# Mutating a minibinder against the UPF0102 protein COW36_15405

The starting design was a 66-residue minibinder set against a helix and the adjoining loop and strand of its target, the bacterial UPF0102 protein COW36_15405. Every structure and effect on binding described here came from computation, not from experiment.

Target: MSSLSETNQRKLGNTGESLARSWLESQGYVCLAQNVYTRQGELDLVMQEGETLVFVEVKLRRSARQGSPLEAITPLKQSRLIQAARYYLFKHPHQGPLRFDALGLQKQSDGTLVYTHIKNAIQSD

Starting binder: MPDRYTREEVRRLLRARLRAEGVPDPEAVIDRILEVAGPKEPSLPARQIAALLGNPEMLRLFIPPP

Here is the predicted structure of the unmutated complex.
């Protein structure tokens, strides 16, 4: 079993967005796009849960303590995410509900990750 | 439906829909939509406009909150 020493090399190729995608896929989401760049901002992940198109903002956090609350998305970031989503939707039309989520990744001292998923993290209603 | 709408046709379609939604300044919303869809395009794909008109949540992304 020679793969243990290769784990650090694979970490150099992995991003927080890729880890978040894999975790969401394990939760039944389908990934439609990753790291989408627009004139108005970046979308970290575009996922689908059933009929719902979900824009996921990924936040990587230092694991200084367990259970730290996921920081709210700032109003400026919210505006940029909405603008990026507008652009994405014109290029990739979607029929169905839309949602903006946040997903926090917090690395533990033993190297494992804790995922904190906040659905409807942007208050646009 | 046609393959593409002219910008004037898009304005007409959006204006009717936004007035029906009670939006107080439809032209400002239309300007934002056209800026995102293609600021210099003489026409726009009809399927994109139909998708916007058929998805209230997508349209709401362009309408200011009350």
């Amino acid at each position: 079993m020679s793969s243990l020493s290769e784990t650090n090399q694979r970490k150099l190729g992995n991003t927080g967005e890729s880890l978040a995608r894999s975790w969401l896929e394990s939760q039944g989401y389908v990934c439609l796009a990753q790291n989408v760049y627009t004139r108005q901002g970046e979308l970290d992940l575009v996922m689908q849960e059933g009929e719902t198109l979900v824009f996921v903002e990924v936040k990587l956090r230092r694991s200084a303590r367990q259970g730290s609350p996921l920081e709210a998305i700032t109003p400026l970031k919210q505006s940029r995410l909405i603008q990026a989503a507008r652009y994405y939707l014109f290029k990739h039309p979607h029929q169905g509900p839309l949602r903006f989520d946040a997903l926090g990744l917090q690395k533990q001292s033993d190297g494992t990750l804790v995922y904190t998923h906040i659905k409807n993290a942007i208050q646009s209603d | 439906m046609p393959d593409r709408y002219t910008r004037e046709e898009v304005r007409r379609l959006l204006r009717a829909r936004l007035r029906a939604e009670g939006v107080p300044d439809p032209e400002a919303v239309i300007d934002r939509i056209l800026e995102v869809a293609g600021p210099k395009e003489p026409s726009l794909p009809a399927r994109q406009i139909a998708a916007l008109l058929g998805n209230p949540e997508m349209l709401r992304l362009f309408i200011p909150p009350p």

The binder's V36, A37, Q48, L52, M58 and F62 gathered around the target's F90, while its V36, L61 and F62 lay against the target's R86. Further along, the binder's N55 and E57 hydrogen-bonded to the target backbone between H94 and L98.

## The binder's tail and helical face

The first mutation, P64I, replaced a proline in the binder's tail that had no lasting contact with the target. The mutant's predicted grip on the target tightened, and P64I was kept. The backbone of I64 hydrogen-bonded to the target's R86, perhaps because removing the proline ring let the tail adjust.

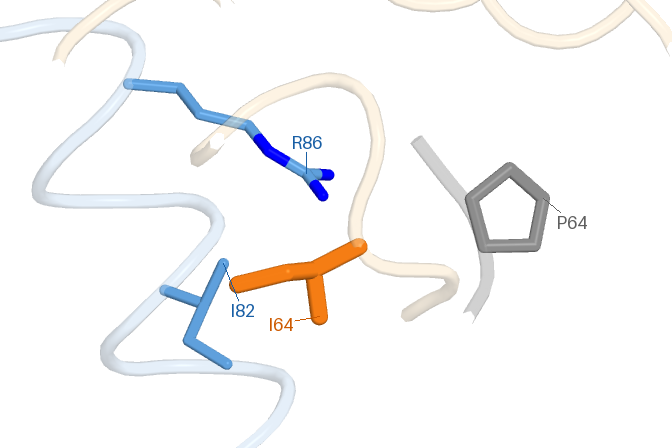
P64I near target I82 and R86, with the old side chain in gray, the new one in orange and target residues in blue. Throughout, dashed lines are the polar contacts of just the one model drawn; the description keeps to bonds found in a majority of the models.

M58I changed a helix 4 methionine that touched the target's L89 and F90. With M58I applied, predicted binding was enhanced, and the mutation was carried forward. I58 touched only L89, and the binder's N55 regained a hydrogen bond to the backbone of target G96. A stiffer, β-branched side chain may have seated the helix better.

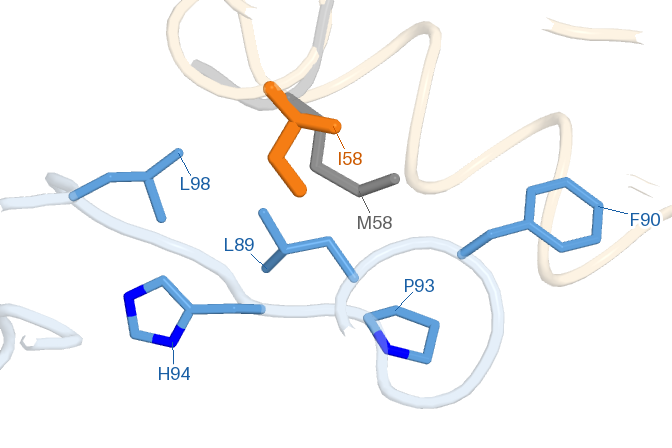
M58I with target L89, F90, P93, H94 and L98.

V36I enlarged a helix 2 valine nestled against the target's R86, Y87 and F90. Computed binding trailed far behind that of the best design so far, so valine stayed. I36 had the same neighbors, and the binder's I64 even reached target S124. The contacts did not explain the loss, though the site may have lacked room for another carbon.

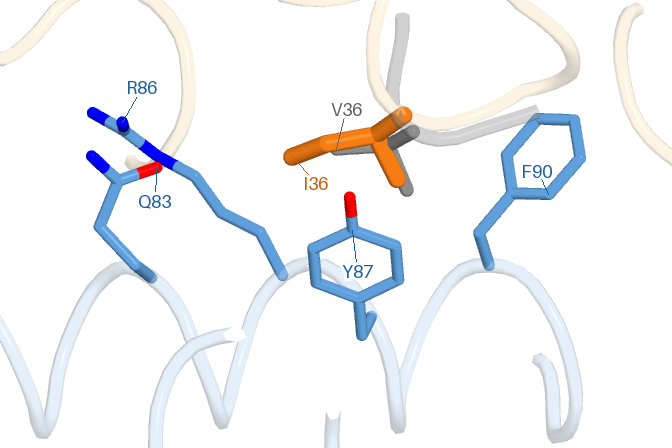
V36I with target Q83, R86, Y87 and F90.

R32Y+Q48I+E57S altered three helices at once. In the binder, R32 sat near the like charge of target R86, Q48 touched target F90 and hydrogen-bonded to its backbone, and E57 rested on target P97 and L98. In terms of predicted binding, this mutant was far inferior to the best design so far and was dropped. It could not be placed reliably on the target, and no single mutation could be blamed.

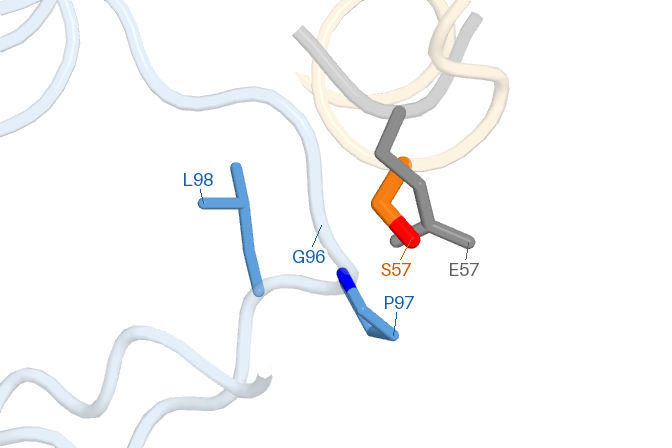
E57S with target G96, P97 and L98.

I58L swapped the binder isoleucine resting on target L89 for its isomer. The short version of the prediction: worse binding, so I58 remained. Leucine still touched L89, but on helix 3, Q48 lost its hydrogen bond, I49 left target F90 and A51 left target P93. Side-chain shape here seemed to affect how the neighboring helix sat.

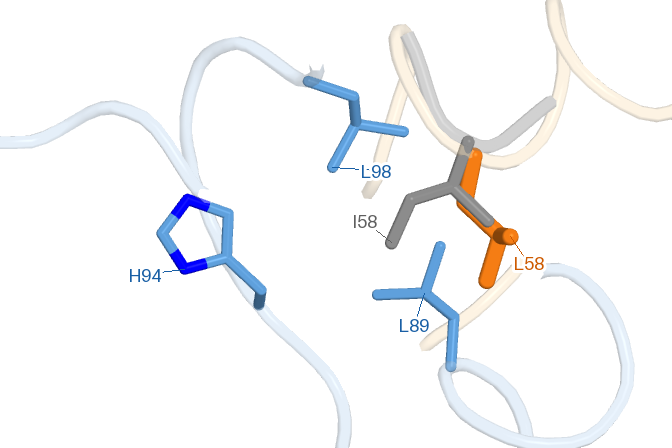
I58L with target L89, H94 and L98.

## Along the target helix, from S79 to F90

P66A changed the binder's C-terminal proline, which only grazed the target's S79, Q83 and R86. Carrying P66A, the design was predicted to be a stronger binder than the best so far, and it took that place. A66 settled against target S79 and I82, and the binder's I64 also reached I82. A less constrained tail could probably lie closer to the helix.

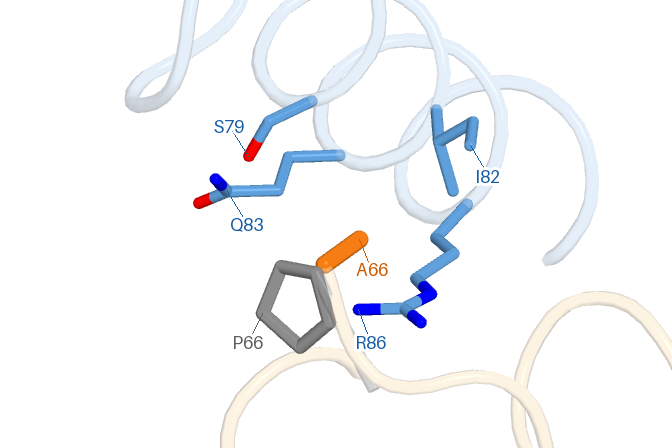
P66A with target S79, I82, Q83 and R86.

E8D+E57A+A66V came next. The binder's E8 had no regular partner on the target, its E57 touched target P97 and L98, and its A66 touched target S79 and I82. The modelled grip tightened, and all three mutations were retained. D8 remained out of contact, A57 touched only L98, and V66 kept the alanine's contacts while adding a backbone hydrogen bond to target R86. That bond may have helped, but the mutations were not tested separately.

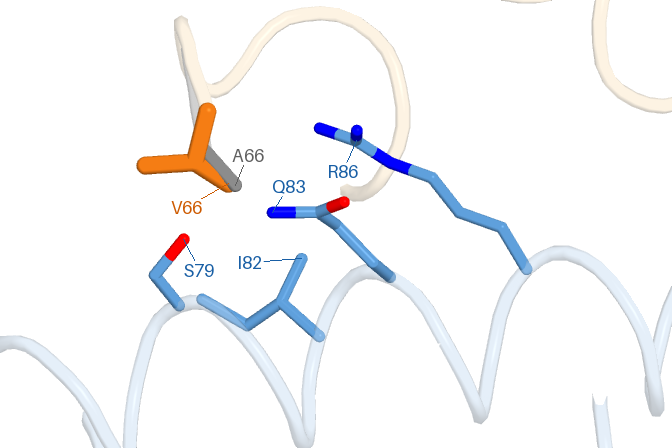
A66V with target S79, I82, Q83 and R86.

Q48V removed the helix 3 glutamine that both lay against target F90 and hydrogen-bonded to its backbone. With Q48V applied, predicted binding was reduced, so glutamine stayed. V48 still touched F90, and the binder's L44 replaced its I49 against that residue. Valine's side chain cannot hydrogen-bond, which probably accounted for the loss.

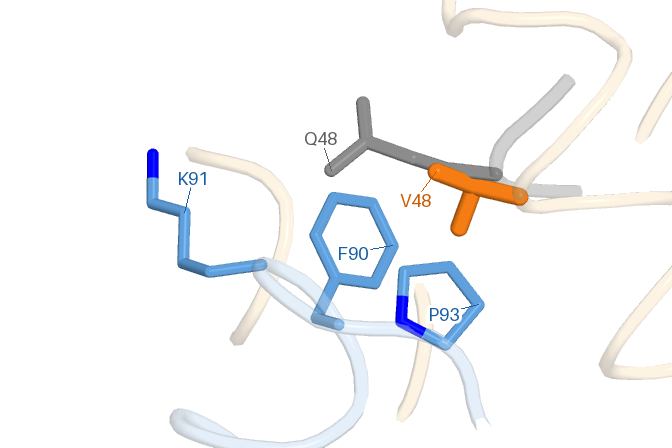
Q48V with target F90, K91 and P93.

F62Q put a polar amide in place of the helix 4 ring leaning on target R86. Modelled binding fell far short of that of the best design so far, and the mutant was discarded. No trustworthy bound arrangement emerged. Aromatic rings pair well with arginine, and this one may have held R86 in position.

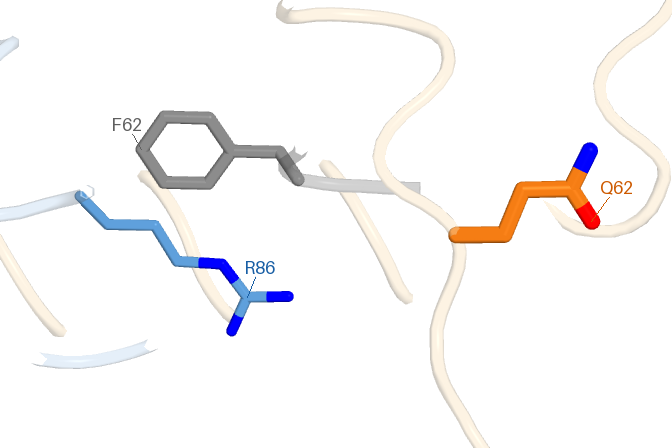
F62Q, laid onto the earlier design's pose, with target R86.

V66P restored proline at the binder's tip, where valine touched target S79 and I82 and bonded through its backbone to target R86. For binding the target, V66P was predicted to be inferior to the best design so far, so valine remained. P66 touched only target Q83, and the binder's I64 came away from target I82. This again suggested that proline kept the tail from settling.

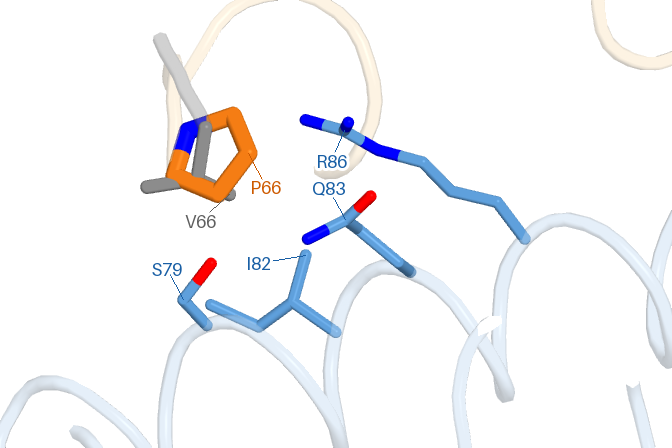
V66P with target S79, I82, Q83 and R86.

## The rim and center of the interface

E35L replaced a helix 2 glutamate that just brushed the target's Y87. In short, the prediction was for little or no change, and the mutation was not adopted. L35 found no lasting contact, so its hydrophobic surface apparently went unused.

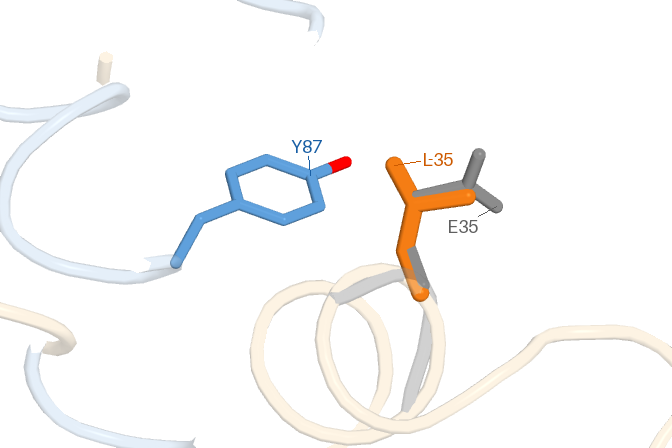
E35L with target Y87.

A57L enlarged the binder alanine sitting on target L98. Carrying A57L, the design was computed to be a far weaker binder than the best so far, and alanine was retained. L57 touched target P97 instead, and the binder's N55 lost its hydrogen bond to the backbone of target G96. Glutamate had fitted here earlier, so leucine's branched, nonpolar bulk was a likelier problem than its length.

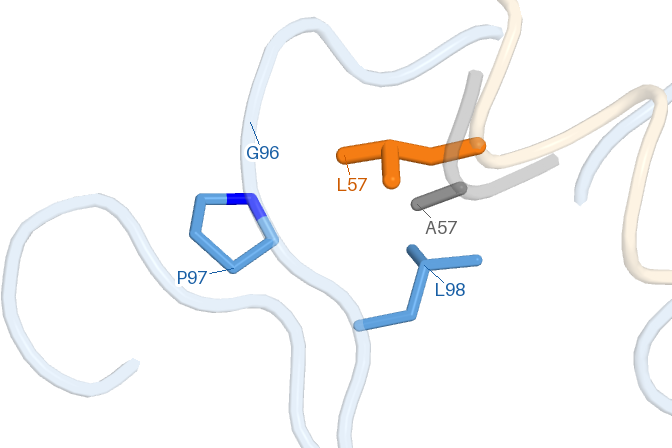
A57L with target G96, P97 and L98.

F62I exchanged the binder's ring against target R86 for an aliphatic side chain. The predicted grip loosened greatly, and F62 stayed. I62 made a backbone hydrogen bond to R86 in place of the ring's contact, while the binder's V66 lost its own bond to R86 and touched target Q83. With polar and aliphatic replacements both faring badly, the ring itself seemed to matter.

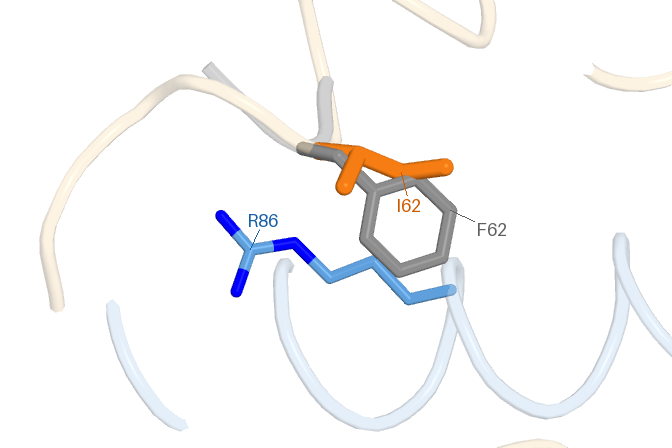
F62I with target R86.

Q48I, this time alone, replaced the binder glutamine that touched and hydrogen-bonded to target F90. With it applied, computed binding was reduced, and the mutant was set aside. As with valine, the contact survived, the bond disappeared, and the binder's L44 took over from its I49 at F90. Extra hydrophobic bulk apparently could not substitute for the amide.

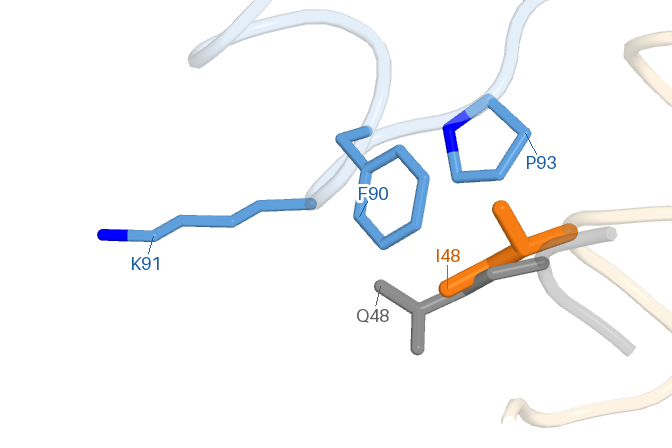
Q48I with target F90, K91 and P93.

R60Q neutralized a helix 4 arginine that skimmed the target's S124 and D125. Predicted binding resembled that of the best design so far, which was left unchanged. Q60 made no persistent contact, and the binder's I64 lost touch with S124, suggesting that this edge contributed little.

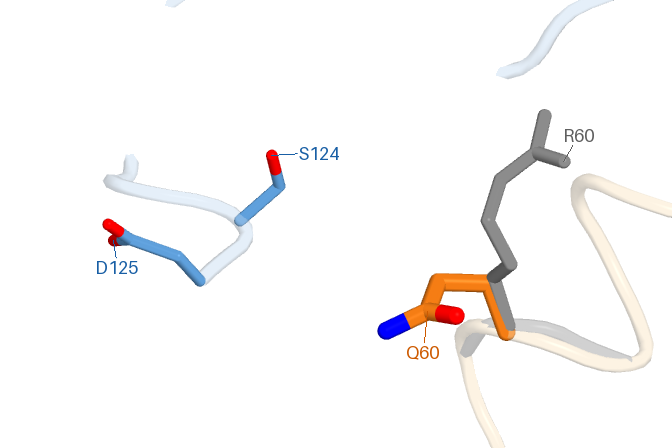
R60Q with target S124 and D125.

L61H changed a binder leucine tucked among the target's I82, A85, R86 and F100, with its backbone hydrogen-bonded to R86. In terms of expected binding, L61H made the design far inferior to the best so far, and it was rejected. The mutant had no dependable placement on the target. A polar ring probably suited this largely hydrophobic pocket poorly.

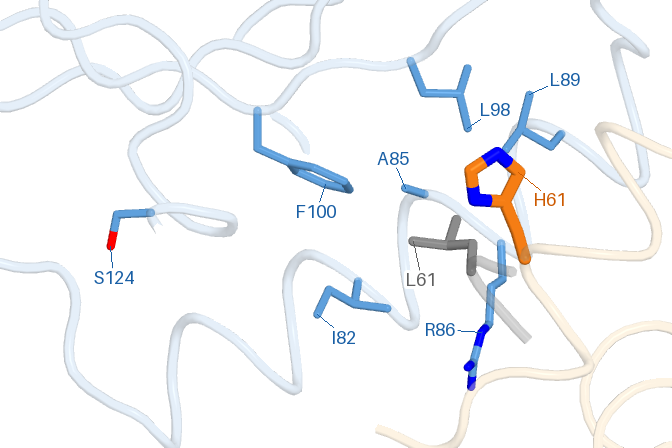
L61H with target residues including I82, A85, R86 and F100.

## The interface as a whole

The best design overall carried E8D+E57A+M58I+P64I+P66V relative to the start. It was predicted to bind far better than the starting design, and its interface was modelled with confidence.

Final binder: MPDRYTRDEVRRLLRARLRAEGVPDPEAVIDRILEVAGPKEPSLPARQIAALLGNPAILRLFIIPV

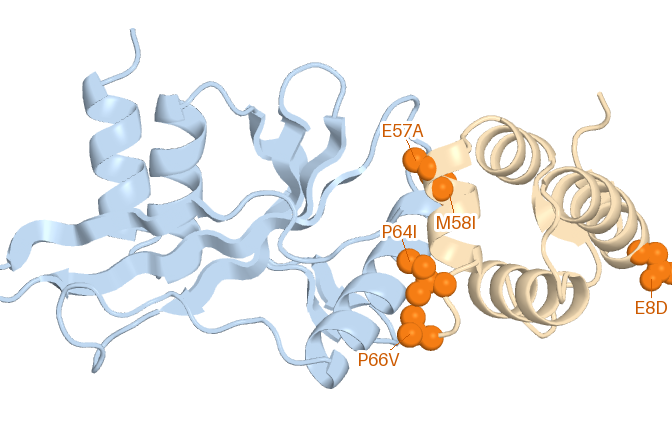
The final complex, with the target in pale blue, the binder in pale orange and side chains that differ from the start as orange spheres.

The predictions favored a binder built around the target's R86 and F90. At R86, that meant an aromatic ring at binder position 62, leucine at 61 filling the adjacent pocket, and backbone hydrogen bonds from 61, 64 and 66. Isoleucine at 64 and valine at 66 also covered target I82. Around target L89 and F90, they favored a binder with compact valine at 36, hydrogen-bonding glutamine at 48 and β-branched isoleucine at 58. A small alanine at 57 was compatible with the bonds from the binder's N55 to the target loop.

The predictions disfavored proline at binder positions 64 and 66, isoleucine at 36, valine or isoleucine at 48, leucine at 57 or 58, histidine at 61, and loss of the ring at 62. The mutations tried at rim positions 35 and 60 made little computed difference.